Interviewer: What surface does the binder cover on this TlpA family protein disulfide reductase?

Designer: A patch of loops and helix edges around a tryptophan and the cysteine beside it. Every structure and outcome here is computed, and none is measured.

Interviewer: The target sequence is MLKRLTSLMIVLTCLSASCFASDDTKPLQEFADFKAQHKGKVIYLDFWASWCTPCRKSFPWMNDMQAKYQQAGLVVVSVNLDSKRDNAIAFLQQTPADFHILYDEKGLLAKQFKLKGMPSSYLFNREGELVSAHTGFNGTKKVLYEQEITQQLAQ

The starting design, a 71-residue helical minibinder, is QDDYYENYFFILWYIMRAFENDLLTKSELEKGLSFLQSMAEKVKKLYGDEEAYEMLSSMADKFEEKIKELQ

This is the structural model for those sequences.
Amino acid sequence: MLKRLTSLMIVLTCLSASCFASDDTKPLQEFADFKAQHKGKVIYLDFWASWCTPCRKSFPWMNDMQAKYQQAGLVVVSVNLDSKRDNAIAFLQQTPADFHILYDEKGLLAKQFKLKGMPSSYLFNREGELVSAHTGFNGTKKVLYEQEITQQLAQ
Amino acid sequence: QDDYYENYFFILWYIMRAFENDLLTKSELEKGLSFLQSMAEKVKKLYGDEEAYEMLSSMADKFEEKIKELQ
């Protein structure tokens, strides 16, 4: 308990000048534009960072979901949280994405979604409403996530 | 149980932002490594949360690599 608060004070002191600059809202606008461009589609939204090793596990599955359900109206999009884009690029060279990537280098989208862990996923129905949110990815969870996707696609 | 980890996720993420921007001294990296390893053990042992364990271990591995580079 106390050591966590001490670590927080150190990090906050180091970050106060650089973490919450409000002069770049580009990722918020890009996501809003993405939703508008894909009105009527089901959107599967993922959050990841290069330092999140378990985030790699979902990428082949997301590629499969995009390919499998594209004509039924699924769009997969993921948001990268690295503050250094070169780290994301290196990750993607090893773990290819066949879906759209948004870059949230200042964490504005992650803050808006109030992430509770990583990887995180959010499912939007054809009306653009958030209908499901999950933390984590594994063999059991991917079955649930695909069932939720197909349920929304059938609406 | 999962609420405890989830309440601190933004703090952990800010630690990683400081790390990525080279804002941590070697001493701060060592303290951060200890903290991340301790939290990883707690989420595994107390909550059985393998995914949180993997994520926290990933963060700790990055800290350990950086500490070695500063030798």

Each step mutates the template, the best design so far. What about F9M with A18H?

Designer: The binder's Phe9, in helix 1, lies against the target's Leu115, Lys116, Gly117 and Met118; Ala18 has no steady contact. The calculation disfavors the pair. Met9 loses Leu115, His18 gains nothing, and the pose shifts. A flexible chain may cover this loop less well than a ring.

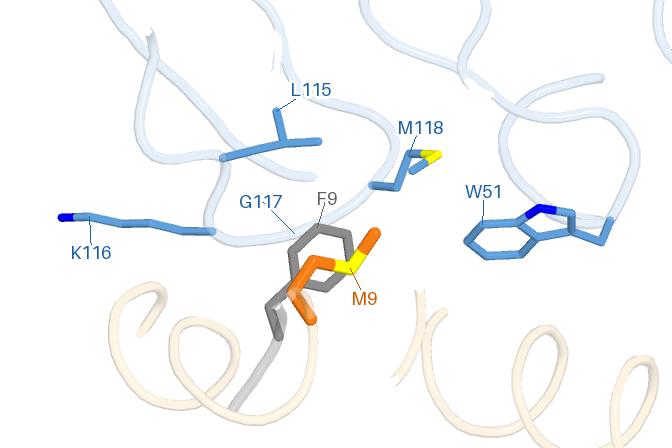
F9M beside target Trp51 and Leu115 to Met118, with the old side chain gray, the new one orange and target residues blue. Each close-up shows one of several predicted models, with close polar atoms joined by dashes; a bond that most other predictions lack is treated as absent in the text.

Interviewer: And A18N with F35H?

Designer: Ala18 is off the interface, and Phe35, in helix 2, grazes the target's Ser7. This step is disfavored. Neither replacement makes steady contact, so the interface explains little; polar groups might disturb the binder's own packing.

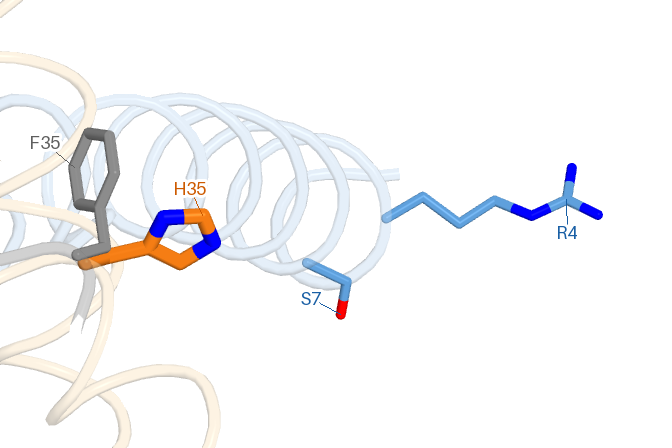
F35H with target Arg4 and Ser7.

Interviewer: What happens with Y14G and E51T?

Designer: Tyr14 rests on the target's Leu15 and Phe20. Glu51, in helix 3, engages target Gly136, Phe137 and Asn138 and forms a salt bridge with Lys141. The calculation favors the pair, and both mutations enter the template. Gly14 has no steady contact, while Thr51 packs against target Pro54 and Gly136. Compact threonine may suit the proline's nonpolar ring, but either mutation could account for the gain.

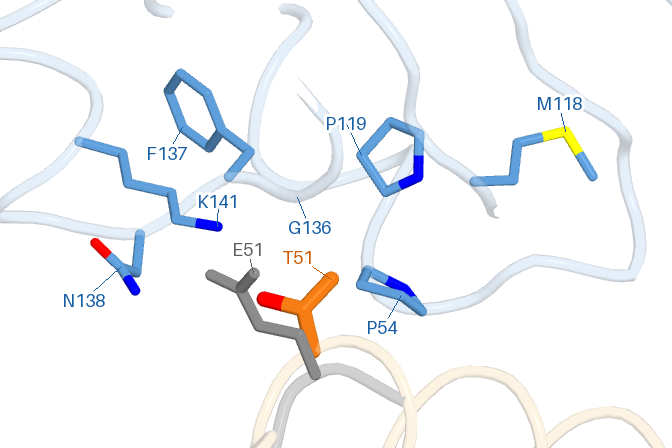
E51T with target Pro54, Gly136, Phe137, Asn138 and Lys141.

Interviewer: How about F10R with E54H?

Designer: Phe10 has no steady contact in this template. Glu54 touches the target's Pro54 and pairs with its Lys57. The result is strongly disfavored. Neither new residue engages the target, the pose shifts, and binder Lys62 leaves target Trp51. Losing the polar link to Lys57 may contribute, as may losing the ring at position 10.

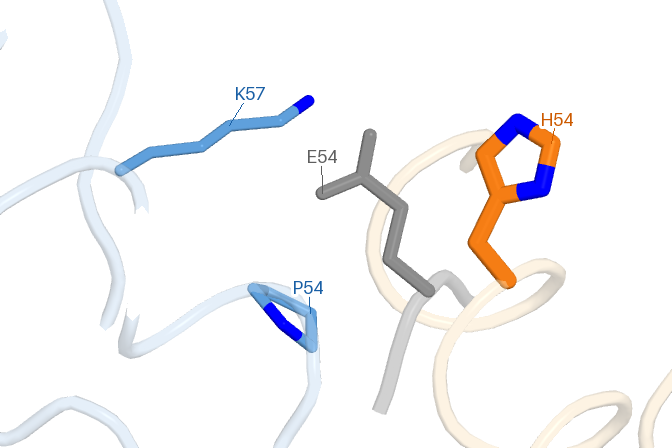
E54H with target Pro54 and Lys57.

Interviewer: Where do Y5W and S58G lead?

Designer: Tyr5 has no steady partner, and Ser58 hydrogen-bonds to the backbone of target Trp51. This combination is favored and becomes the template. Trp5 brushes target Lys116 and Gly117, and Gly58 just reaches Thr53. The pose shifts, bringing binder Glu20 against Asp82 while some other packing is lost. Removing a side chain may let the helix settle differently, though the mutations' effects can't be separated.

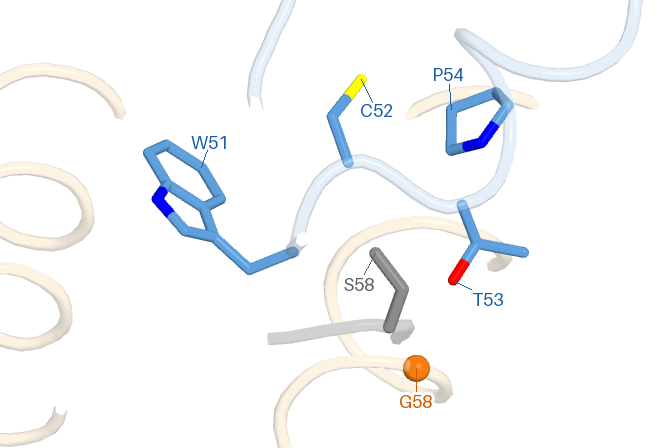
S58G with target Trp51, Cys52, Thr53 and Pro54.

Interviewer: What of R17N with G58D?

Designer: Arg17 hydrogen-bonds to the backbone of target Glu105, and Gly58 skims Thr53. The calculation strongly disfavors the change. Asn17 bonds to target Ser83 instead and Asp58 to Thr53, while binder Met55 loses Met118 and Lys62 loses Trp51. Asparagine is probably too short for arginine's role, and aspartate may displace helix 3.

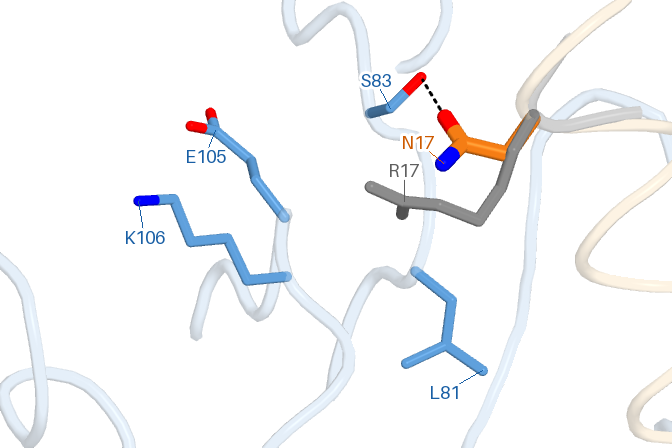
R17N with target Leu81, Ser83, Glu105 and Lys106.

Interviewer: And E54N with M55L?

Designer: Glu54 has its salt bridge to target Lys57, and Met55 nestles against Cys52, Pro54 and Met118. These come out disfavored. Asn54 touches only Pro54, and Leu55 trades Met118 for Trp51. Both replacements are shorter, so lost reach is a plausible cause.

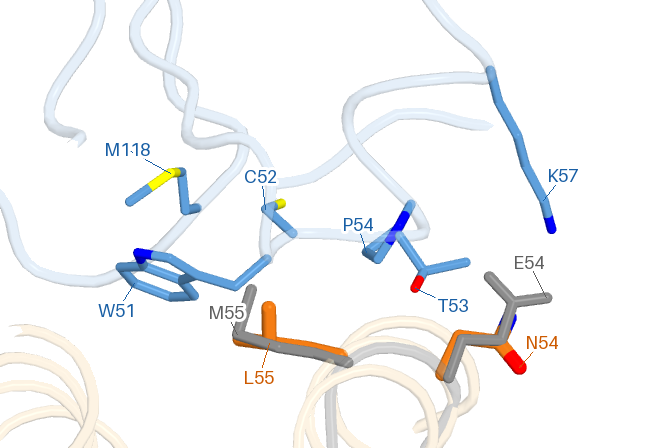
M55L and E54N with target Trp51 to Pro54, Lys57 and Met118.

Interviewer: What about E20N with E54R?

Designer: Glu20 hydrogen-bonds to the target's Ser83 and Asn87, close to the like charge of Asp82; Glu54 pairs with Lys57. The step is heavily disfavored, and no reliable binding pose emerges. Asparagine may fall short of those partners, and arginine would put a positive charge beside Lys57.

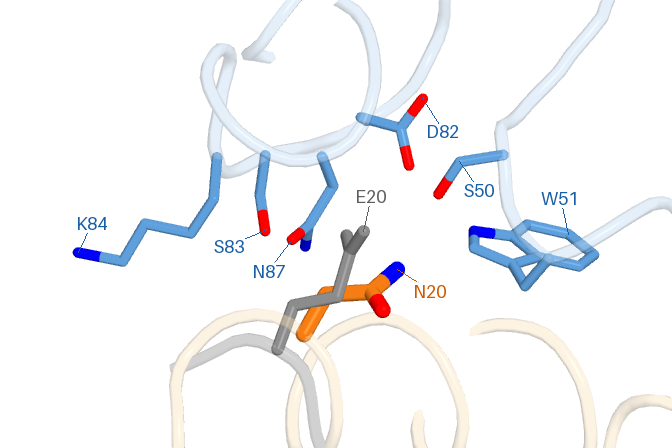
E20N laid onto the earlier design's pose, with target Trp51, Asp82, Ser83 and Asn87.

Interviewer: How do I11L and E20Q fare?

Designer: Ile11 is off the interface, and Glu20 bonds to target Ser83 and Asn87 beside Asp82. The calculation is essentially indifferent, so the template stays. Leu11 makes no steady contact, while Gln20 hydrogen-bonds to target Ser50, Asp82 and Ser83. Glutamine keeps the length and polarity, which may matter more than charge.

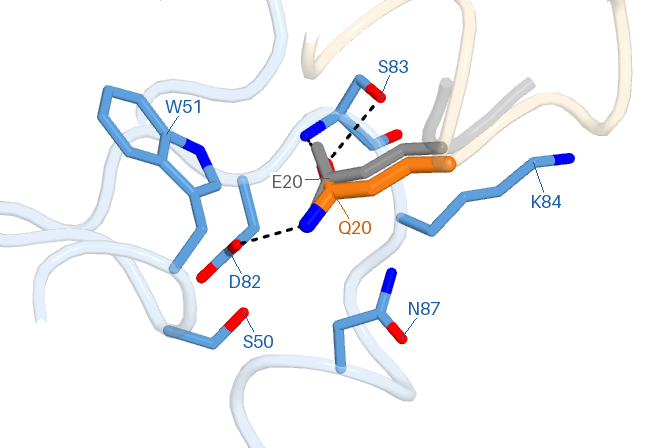
E20Q with target Ser50, Asp82, Ser83 and Asn87.

Interviewer: And E6S with E20M?

Designer: Glu6 leans on target Lys116, and Glu20 bonds to Ser83 and Asn87. The pair is disfavored by a wide margin. Ser6 still touches Lys116, but Met20 merely packs against Trp51 and Asn87. Methionine has the reach without the hydrogen bonds, which seems the likelier cost.

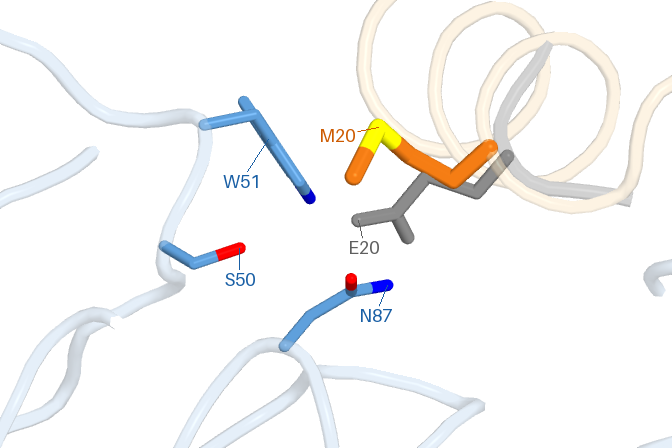
E20M with target Ser50, Trp51 and Asn87, the old binder laid onto the new pose.

Interviewer: What does E20Q do alongside E64K?

Designer: Glu20 has those same polar partners, and Glu64, in helix 3, has none on the target. The variant is neither favored nor disfavored, and isn't carried forward. Gln20 bonds to target Asp82 and Ser83, and Lys64 stays clear. Removing the like charge near Asp82 again brings no evident gain.

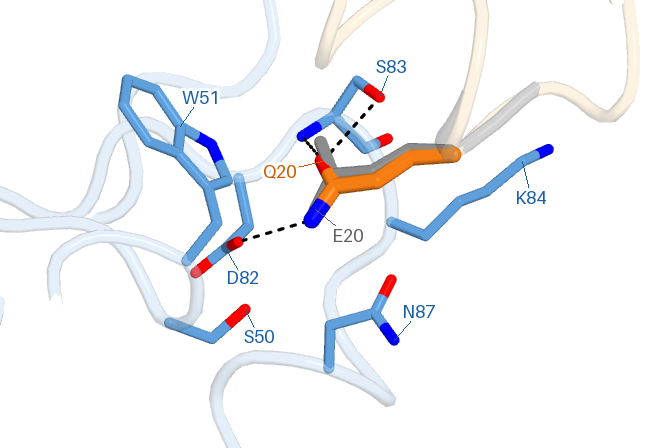
E20Q with target Asp82, Ser83 and Asn87, the old binder laid onto the new pose.

Interviewer: How about E54Q with K62F?

Designer: Glu54 pairs with target Lys57, and Lys62 lies against Trp51. The calculation rates this about level, leaving the template unchanged. Gln54 hydrogen-bonds to Lys57, and Phe62 packs on Trp51. Each preserves its partner, suggesting that a neutral hydrogen bond can replace the salt bridge, and a ring can replace lysine's hydrocarbon stem.

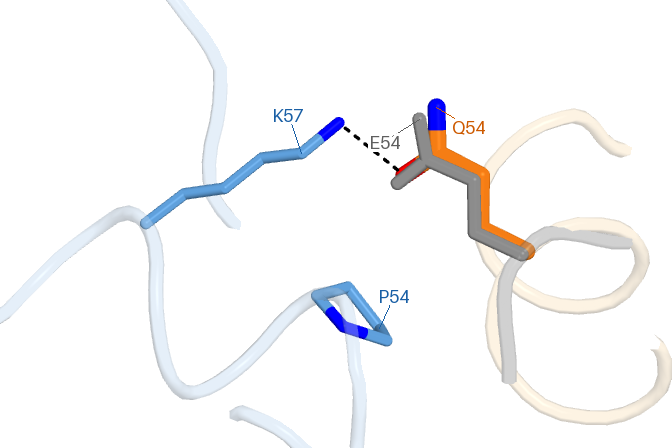
E54Q with target Pro54 and Lys57.

Interviewer: What about E6D with E20N?

Designer: Glu6 touches target Lys116, and Glu20 reaches Ser83 and Asn87. This is strongly disfavored. Asp6 gains a salt bridge to Lys116, but Asn20 has only a backbone hydrogen bond with Lys84, and binder Trp13 loses target Trp51 and Leu81. The shorter residue at 20 may unsettle the neighboring hydrophobic packing.

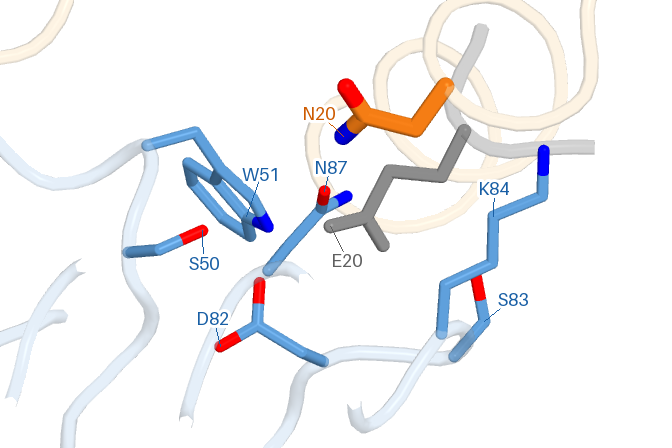
E20N with target Trp51, Asp82, Ser83, Lys84 and Asn87.

Interviewer: And E6D with E20L?

Designer: Again Glu6 starts against target Lys116 and Glu20 against Ser83 and Asn87. The calculation sharply disfavors it and finds no dependable pose. Leucine cannot hydrogen-bond through its side chain, a likely handicap at this polar site, although Asp6 may share the blame.

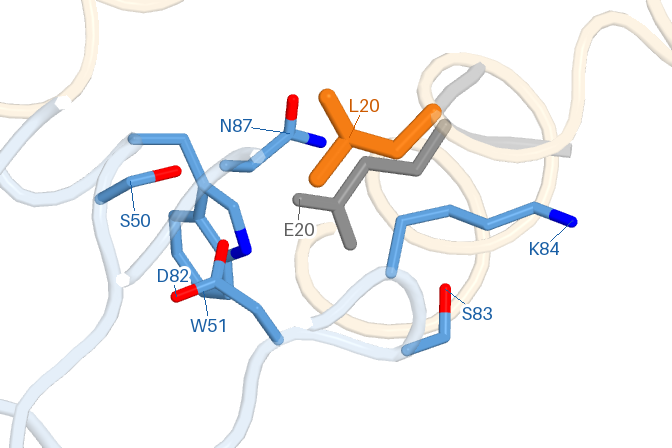
E20L laid onto the earlier design's pose, with target Asp82, Ser83 and Asn87.

Interviewer: What comes of F9Y with F10N?

Designer: Phe9 covers the target loop from Leu115 to Met118, and Phe10 grazes Leu115. The pair is strongly disfavored. Tyr9 loses Lys116, and Asn10 has no steady contact. The added hydroxyl may fit poorly, or asparagine may weaken helix 1.

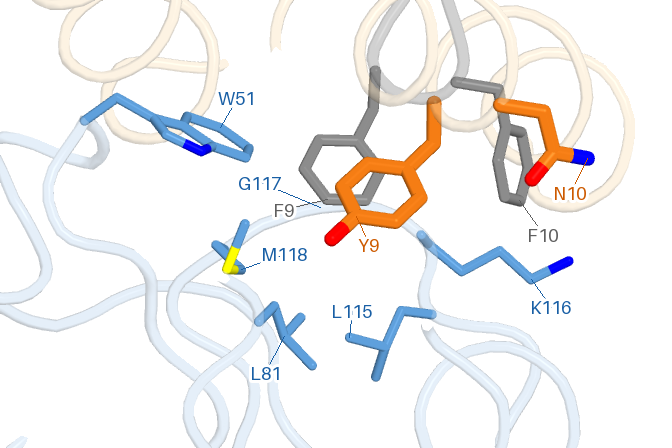
F9Y and F10N with target Trp51, Leu81 and Leu115 to Met118.

Interviewer: And E6R with F9E?

Designer: Both original residues touch target Lys116, and Phe9 also covers Leu115, Gly117 and Met118. These are heavily disfavored too. Arg6 hardly reaches Lys116, while Glu9 touches Gly117 and bonds to the Met118 backbone. That bond probably cannot repay the lost nonpolar cover, and arginine may be repelled by the lysine.

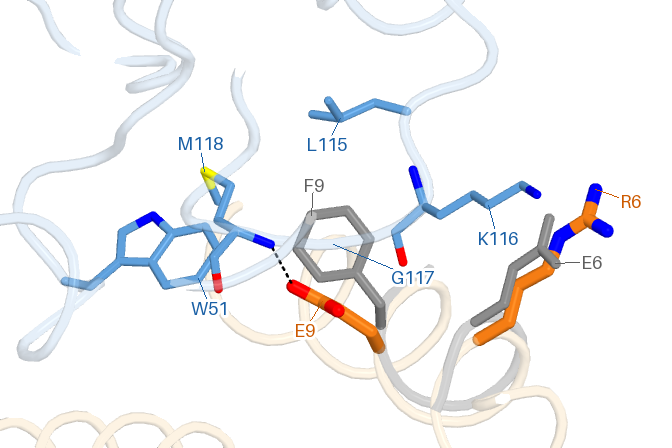
F9E and E6R with target Trp51 and Leu115 to Met118.

Interviewer: How about F9S with K62E?

Designer: Phe9 sits on that same loop, and Lys62 on target Trp51. The calculation strongly disfavors the variant, which has no trustworthy pose. Serine is small and polar, and glutamate offers less hydrocarbon than lysine, so both patches may lose packing.

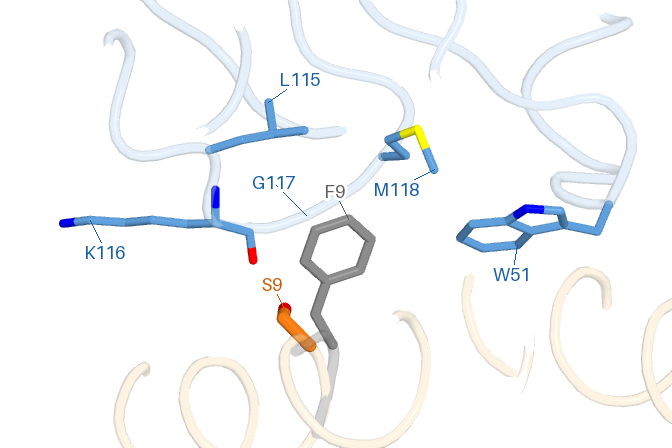
F9S laid onto the earlier design's pose, with target Trp51 and Leu115 to Met118.

Interviewer: What about F9Y with F10H?

Designer: Phe9 spans target Leu115 to Met118, with Phe10 at the edge of Leu115. This step is disfavored by a large margin. Tyr9 and His10 retain the same partners, so the contacts don't explain it. Greater polarity at either position could be responsible.

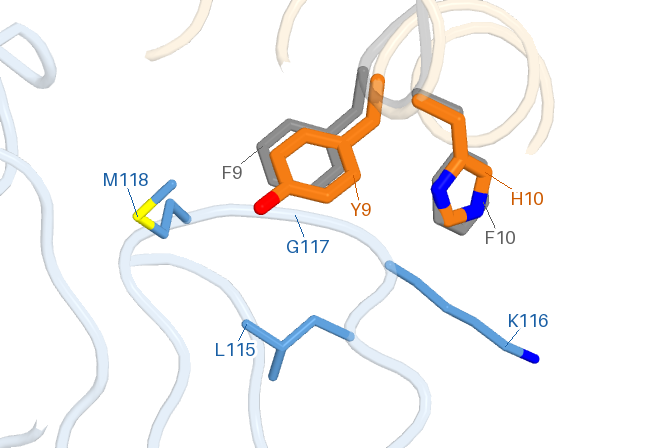
F9Y and F10H with target Leu115 to Met118, the old binder laid onto the new pose.

Interviewer: And R17A with Y53E?

Designer: Arg17 bonds to the backbone of target Glu105, and Tyr53, in helix 3, has no steady target contact. The pair is strongly disfavored, with no convincing pose. Alanine cannot supply that bond, and replacing Tyr53 might also destabilize the binder.

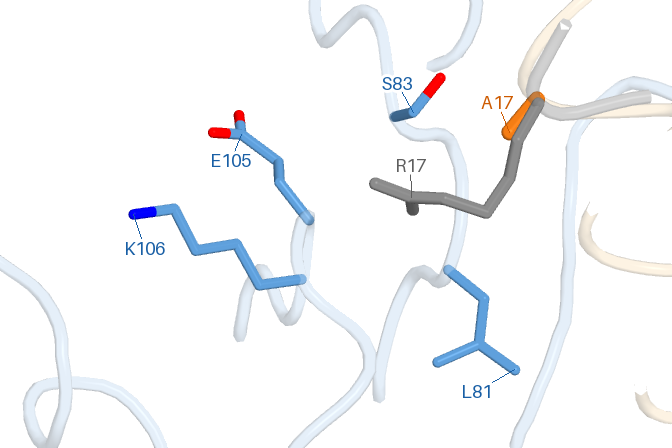
R17A with target Leu81, Ser83, Glu105 and Lys106.

Interviewer: Which design comes out best overall?

Designer: The template carrying Y5W, Y14G, E51T and S58G. The calculation favors it far above the start, and its predicted interface is confident. Its sequence is QDDYWENYFFILWGIMRAFENDLLTKSELEKGLSFLQSMAEKVKKLYGDETAYEMLSGMADKFEEKIKELQ

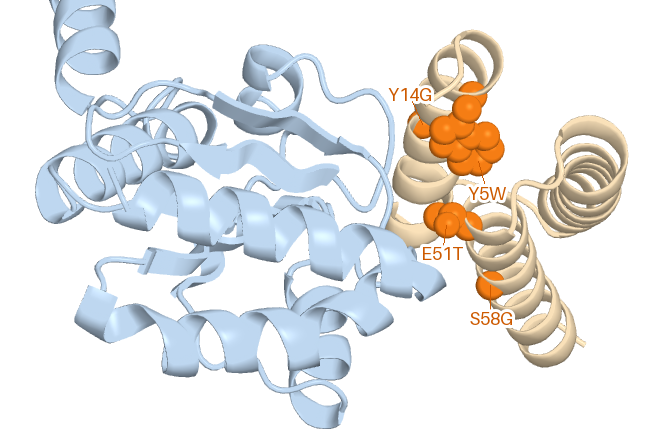
The final complex, target pale blue and binder pale orange, with side chains that differ from the start as orange spheres.

Interviewer: So what does this target want from a binder?

Designer: The predictions favor a nonpolar center with polar side chains long enough to reach its rim. The binder's Phe9 covers target Leu115 to Met118, and its Trp13, Met16 and Met59 gather around target Trp51, though those last residues are never varied. Binder Met55 contacts Cys52, Pro54 and Met118, and position 62 accepts lysine or phenylalanine against Trp51.

At the rim, they favor binder Arg17 reaching the Glu105 backbone, glutamate or glutamine at 20 for Ser83, and either of those at 54 for Lys57. Small residues at binder positions 51 and 58 belong to the favored combinations.

Because the mutations come in pairs, individual blame is uncertain. Still, the predictions argue against replacing Phe9, making position 10 polar, shortening Arg17, putting short or nonpolar residues at 20, and giving up the link from position 54 to the target's Lys57.